The target is a DUF1542 domain-containing protein from Fructobacillus fructosus.

Target sequence: MDADHKPGTSTDGQKTTQKGNVDAEAKKVSDAIKADTTLTTDEKNAQLAKVEADRIKANQNIDNAADADAINAAEANGKVAIDADHVPGTPTDDYKKTKRVTSMMRPRRCRTPLRRTIR

Starting binder: SSDSIKSAISVIINILKAVGKMIIDEIKKNLASGGSNSEALLKKISKIIKEAVKAIEKVLKEFAEDNS

The predicted pose of the binder on its target:
């Protein structure tokens, strides 16, 4: 089917389909977060909530889109935002330090500012 | 378990915080464009809330499945 690129050519069908695509991407990323053993429970919970927030935002942007190009952009931008919500933990310095409480405390991890180095 | 409940509640609270920000942002956009179309604003807010309820139901459903 040819997609019209002009304003006012958006349809309920296209919006429904592309919200489904956003929902599927959110599910995929949420499952990856849940399975990520480099994340703490608190990090997983924060990232899972962000995925849902970004899914809601993307679906809102799709609903508000005026034409097919805007729907496509809203889906693409939404999936980029959702994909960015899964931030793997840093199993290097931060993970080792957290797992070994008795080791020397080190500067912040990559998810915390590194400017506060202890040197 | 109690850790599962705490996790579900934490996710729901963070969803609600993000939804609040989305609603505030829609209000700001309405004001920036003149603030005259409150019916359209209310429809947008209603859709945000509906999606938030759907997200919270999903979290609760997943919690129930994990504890069954």

Every structure and binding outcome here is a computer prediction, and none has been measured.

We begin with E51I, which likely makes the binder much looser than the starting design. E51, on the binder's second helix, forms a salt bridge with the target's R55 and rests against its I56. Isoleucine keeps some bulk but gives up the charge, and the variant finds no reliable placement on the target. The starting design remains the current lead.

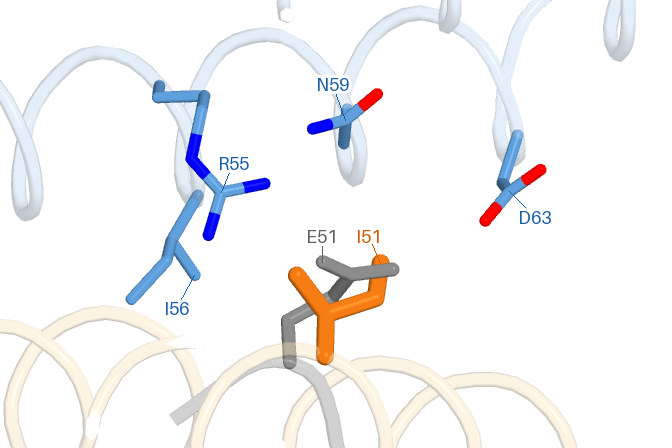
E51I beside the target's R55, I56, N59 and D63, with the old side chain gray, the new one orange and the target's residues blue. Dashes in these pictures mark polar contacts in a single prediction; the discussion ignores those that don't recur across predictions.

In the next step, K58H, the predicted interaction with the target is essentially unaffected. K58, farther along the second helix, pairs with the target's E52, whereas histidine only grazes E52 and K34. That salt bridge seems dispensable, but with nothing gained we keep the lysine.

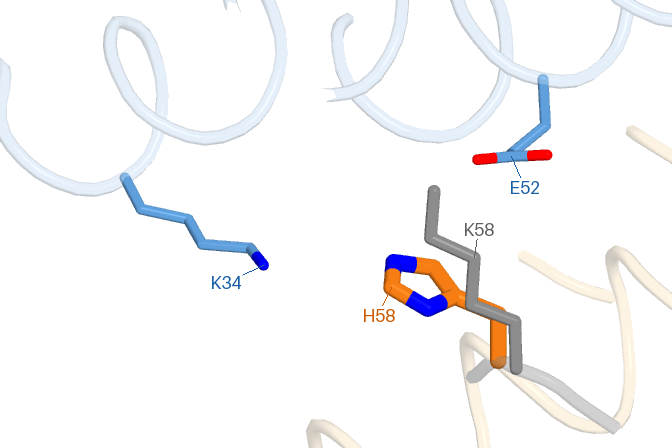
K58H with the target's K34 and E52.

The E51M substitution sharply reduces predicted affinity. Methionine is unbranched and flexible, yet it too leaves the binder without a dependable pose. That points toward the missing charge opposite the target's R55, more than toward isoleucine's shape.

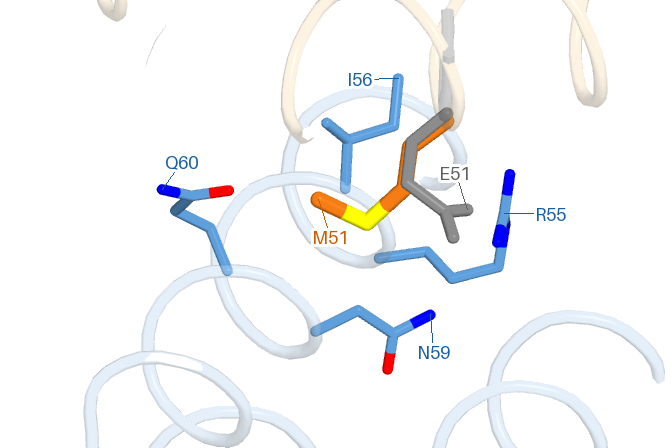
E51M, overlaid on the earlier design's pose, with the target's R55, I56, N59 and Q60.

It would seem that E26D leaves predicted affinity lower. E26, on the first helix, brushes the target's Q60 and N64, and aspartate brushes only Q60. The charge is the same, so reach may matter even for these light contacts.

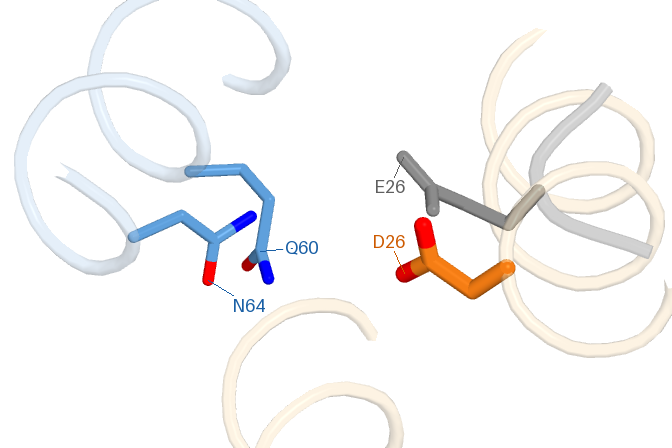
E26D with the target's Q60 and N64.

With E26A and A52G together, modelled binding weakens greatly. Alanine removes the side chain that reached the target's Q60 and N64. Glycine removes a methyl group near the target's I56 and tends to destabilize helices. No convincing complex emerges, and either substitution could be responsible.

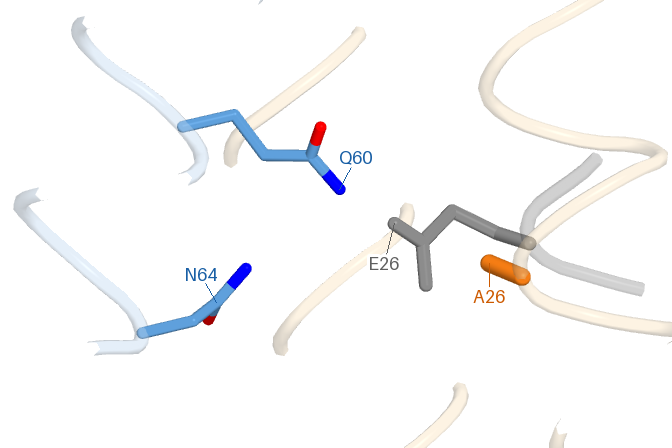
E26A with the target's Q60 and N64.

The A52M variant is predicted to associate about as readily as the current lead. Like alanine, methionine only skims the target's I56. Elsewhere, the binder's E26 gains a salt bridge to the target's K57, while its K58 comes near the like-charged R55, and these may offset each other. We keep the alanine.

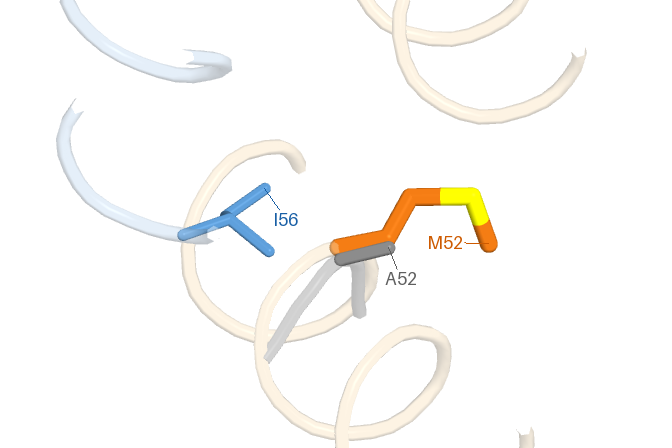
A52M with the target's I56.

E51L likely gives a far looser binder. Here we do get a pose: leucine lies against the target's I56 and N59, but the salt bridge to R55 is gone. Nonpolar packing apparently cannot replace that charge pair, which also fits isoleucine and methionine.

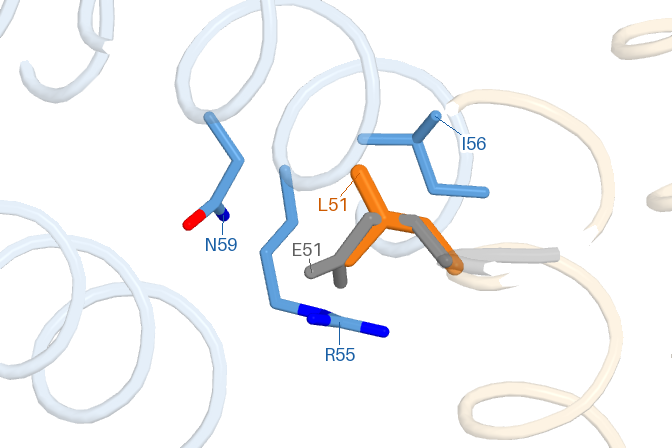
E51L with the target's R55, I56 and N59.

When we combine M22A and E26M, the computed interaction suffers badly. M22, on the first helix, lies across the target's A53, I56 and K57, a span alanine cannot cover. Methionine at 26 meanwhile takes away the polar group near the target's Q60 and N64. The variant has no trustworthy pose, and we cannot divide the blame.

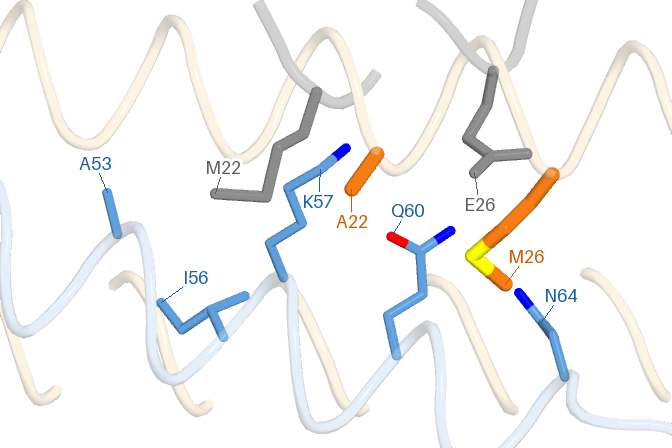
M22A and E26M with the target's A53, I56, K57, Q60 and N64.

The I15F and I48F substitutions together greatly reduce predicted affinity. The binder's I15 sits against the target's A49 and E52, and its I48, on the other helix, against Q60. With both rings in place the binder settles nowhere convincingly, perhaps because at least one is too bulky.

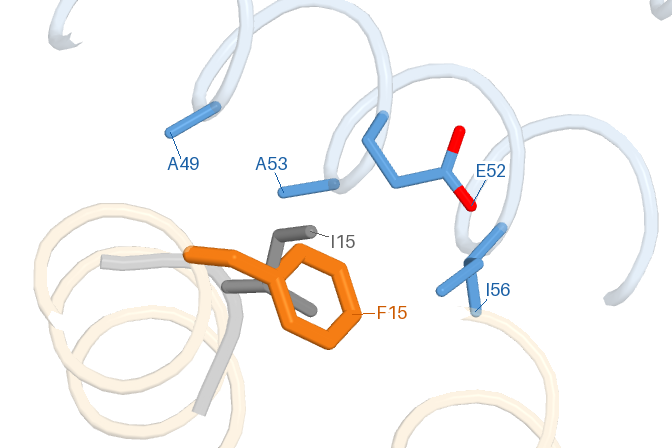
I15F with the target's A49, E52, A53 and I56.

It appears that S7A with K47M leaves modelled affinity lower. S7, early in the first helix, hydrogen-bonds to the target's N45, which alanine cannot do. On the second helix, K47 only grazes the target's Q60 and D63, while methionine packs against Q60. The binder's M22 also loses touch with the target's K57. The new packing does not seem to cover the losses, though neither substitution is tested alone.

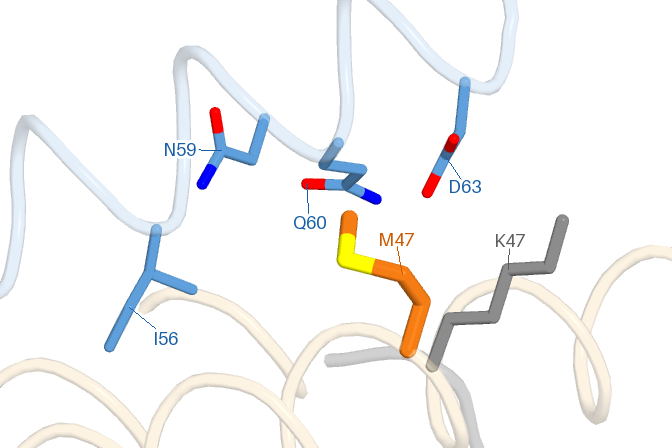
K47M with the target's I56, N59, Q60 and D63.

With K6R, predicted binding holds steady. Neither side chain at this first-helix position keeps any lasting contact with the target, and the charge is conserved. The current lead stays as it is.

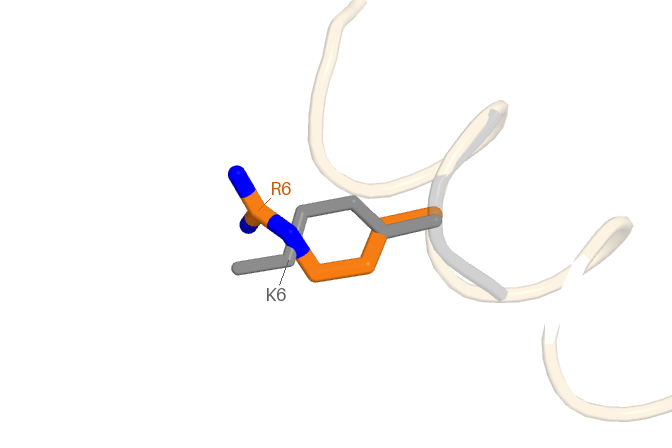
K6R, with no target residue near enough to be drawn.

The A55V variant is expected to associate far less readily than the current lead. Valine, like alanine, presses on the target's E52 from the second helix. But look at the first helix: S7 loses its hydrogen bond to the target's N45, N14 leaves A49, and I15 leaves E52. A branched side chain in a tight spot may be levering the binder away.

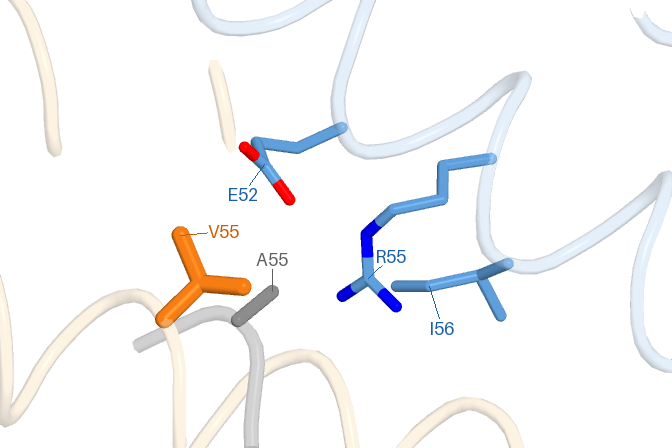
A55V with the target's E52, R55 and I56.

I48G with E62Y likely loosens binding a great deal. Glycine strips away the packing against the target's Q60, and tyrosine removes the charge that the binder's E62 paired with the target's K34. No reliable pose remains, and both second-helix changes are plausible causes.

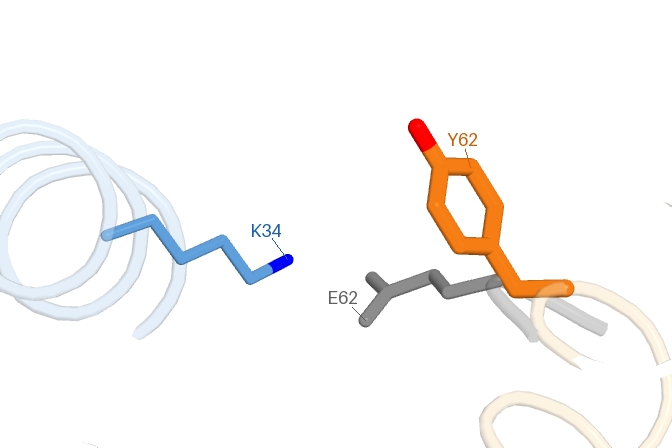
E62Y, overlaid on the earlier design's pose, with the target's K34.

With A55S, the predicted interaction benefits. Serine keeps alanine's packing against the target's E52 and adds hydrogen bonds to both E52 and R55. It is probably small enough to fit where valine seemed to crowd, and its hydroxyl suits these charged neighbors. This variant becomes the current lead.

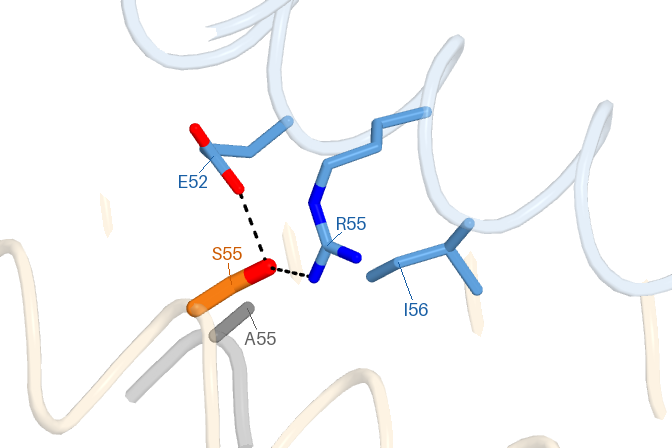
A55S with the target's E52, R55 and I56.

The E26K and I48K substitutions together sharply reduce computed affinity. In the current lead, E26 hydrogen-bonds to the target's Q60 and N64, and I48 leans on Q60. The lysines disturb both sites and add positive charge in the vicinity of the target's K57. Either might explain why no credible pose is found.

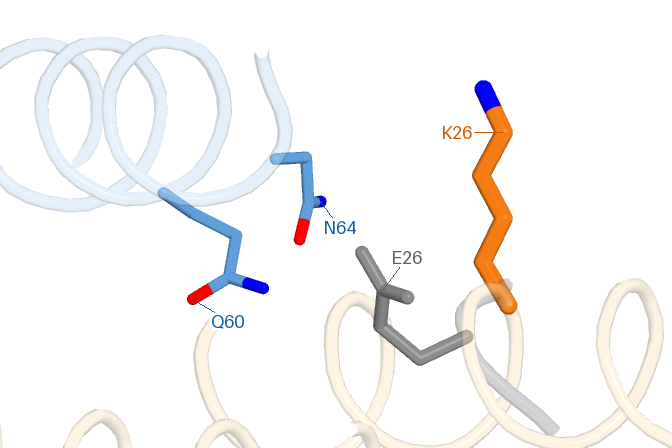
E26K, overlaid on the earlier design's pose, with the target's Q60 and N64.

It would seem that D3E with I48L lowers predicted affinity. D3 has no stable target contact, and glutamate there just reaches the target's T41. Leucine at 48 still packs against the target's Q60. However, the binder's K44 leaves the target's N64, and E51 loses a backbone hydrogen bond to R55 while moving away from the like-charged D23. The second helix may have shifted, but we cannot say which substitution is behind it.

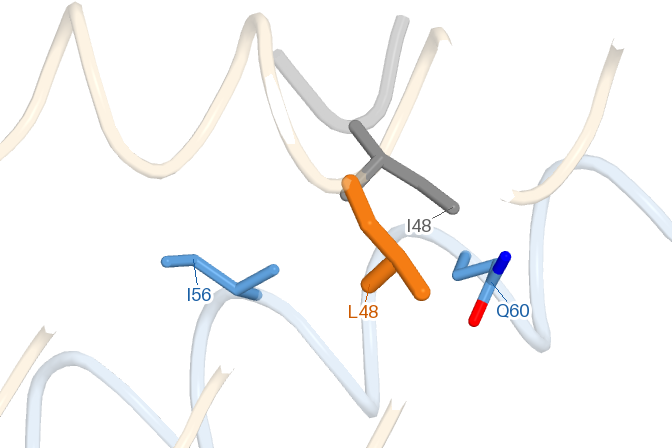
I48L with the target's I56 and Q60.

With A18L, modelled binding improves. A18, on the first helix, contacts only the target's A53, while leucine spreads over A49, K50 and A53. The binder's S10 also settles against the target's N45. The broader nonpolar contact presumably outweighs a new approach between the binder's K29 and the target's like-charged K57. We carry A18L forward alongside A55S.

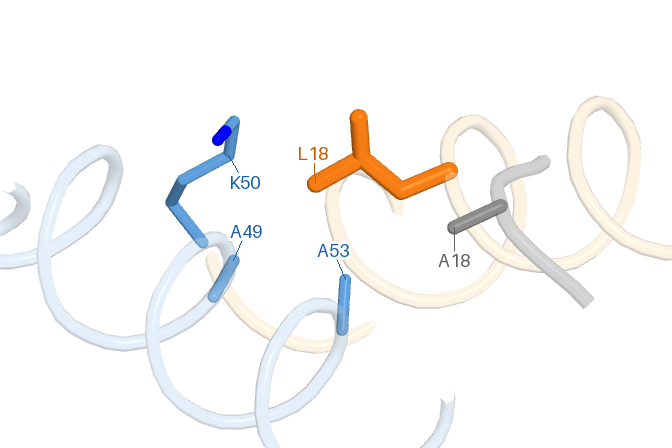
A18L with the target's A49, K50 and A53.

The L18F variant is predicted to associate less readily than the current lead. Phenylalanine touches the same target residues, A49, K50 and A53, and the binder's K29 even moves away from the target's K57. The contacts do not explain the decline, though a rigid ring may fit less snugly. Leucine stays.

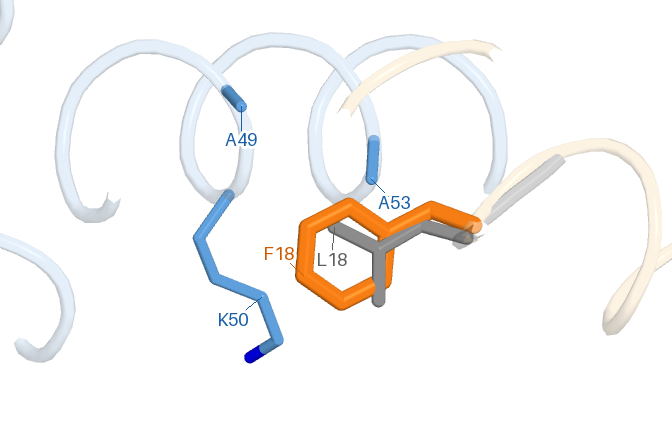
L18F with the target's A49, K50 and A53.

L18A with K58Y likely makes the binder tighter than the current lead. The restored alanine barely reaches the target's A53, and tyrosine trades lysine's salt bridge with the target's E52 for packing against it. The binder's S10 leaves the target's N45, and its K47 loses a salt bridge to D63. We keep both substitutions. This variant differs from the earlier A55S lead only by K58Y, so the gain over that design belongs to tyrosine. Its larger ring may cover E52 in a way histidine did not, although histidine was tried before A55S.

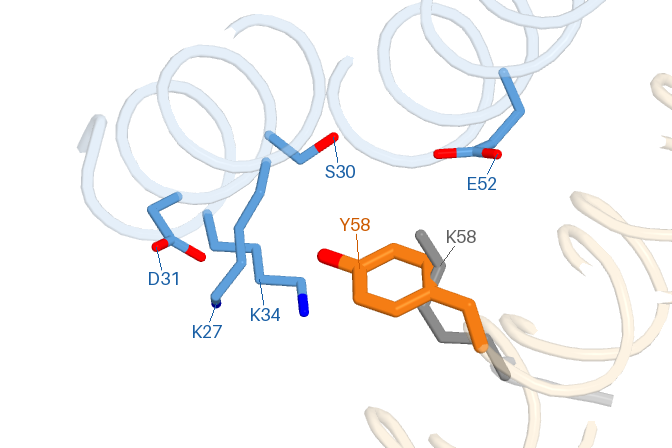
K58Y with the target's K27, S30, D31, K34 and E52.

That gives us the best design overall, carrying A55S and K58Y. It has a confidently modelled interface and is predicted to bind far better than the start.

Final binder: SSDSIKSAISVIINILKAVGKMIIDEIKKNLASGGSNSEALLKKISKIIKEAVKSIEYVLKEFAEDNS

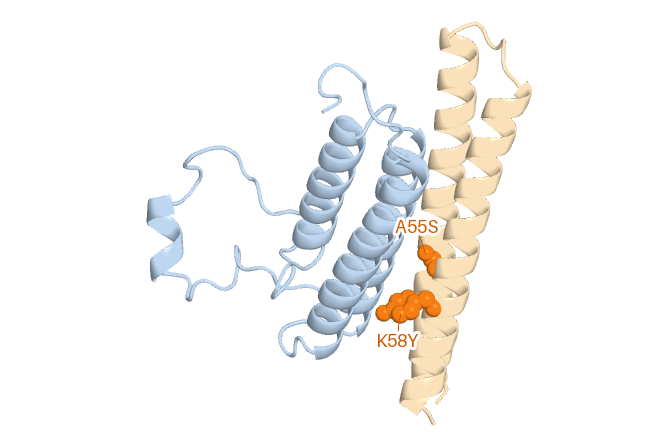
The whole final complex, with the target pale blue, the binder pale orange and the side chains that differ from the start as orange spheres.

So what does this target want? The predictions favor a binder whose second helix attends closely to the target's E52 and R55. That means glutamate at binder position 51 to pair with R55, a small serine at 55 to hydrogen-bond with both, and tyrosine at 58 to pack against E52.

On the first helix, the favored designs lay the nonpolar V11, I15 and M22 along the target's surface from N45 to K57, with glutamate at 26 reaching Q60. Leucine at 18 beats alanine in the predictions when 58 is lysine, and is untested alongside tyrosine. The binder's S7, I48 and E62 meet the target's N45, Q60 and K34 through a hydrogen bond, packing and a salt bridge, respectively. They look worth keeping, as do I15 and M22, though all were changed only in pairs.

The predictions argue against nonpolar side chains at binder position 51, valine at 55, the shorter aspartate at 26, and phenylalanine in place of leucine at 18. Arginine at 6 and methionine at 52 are tolerated, but bring no predicted gain.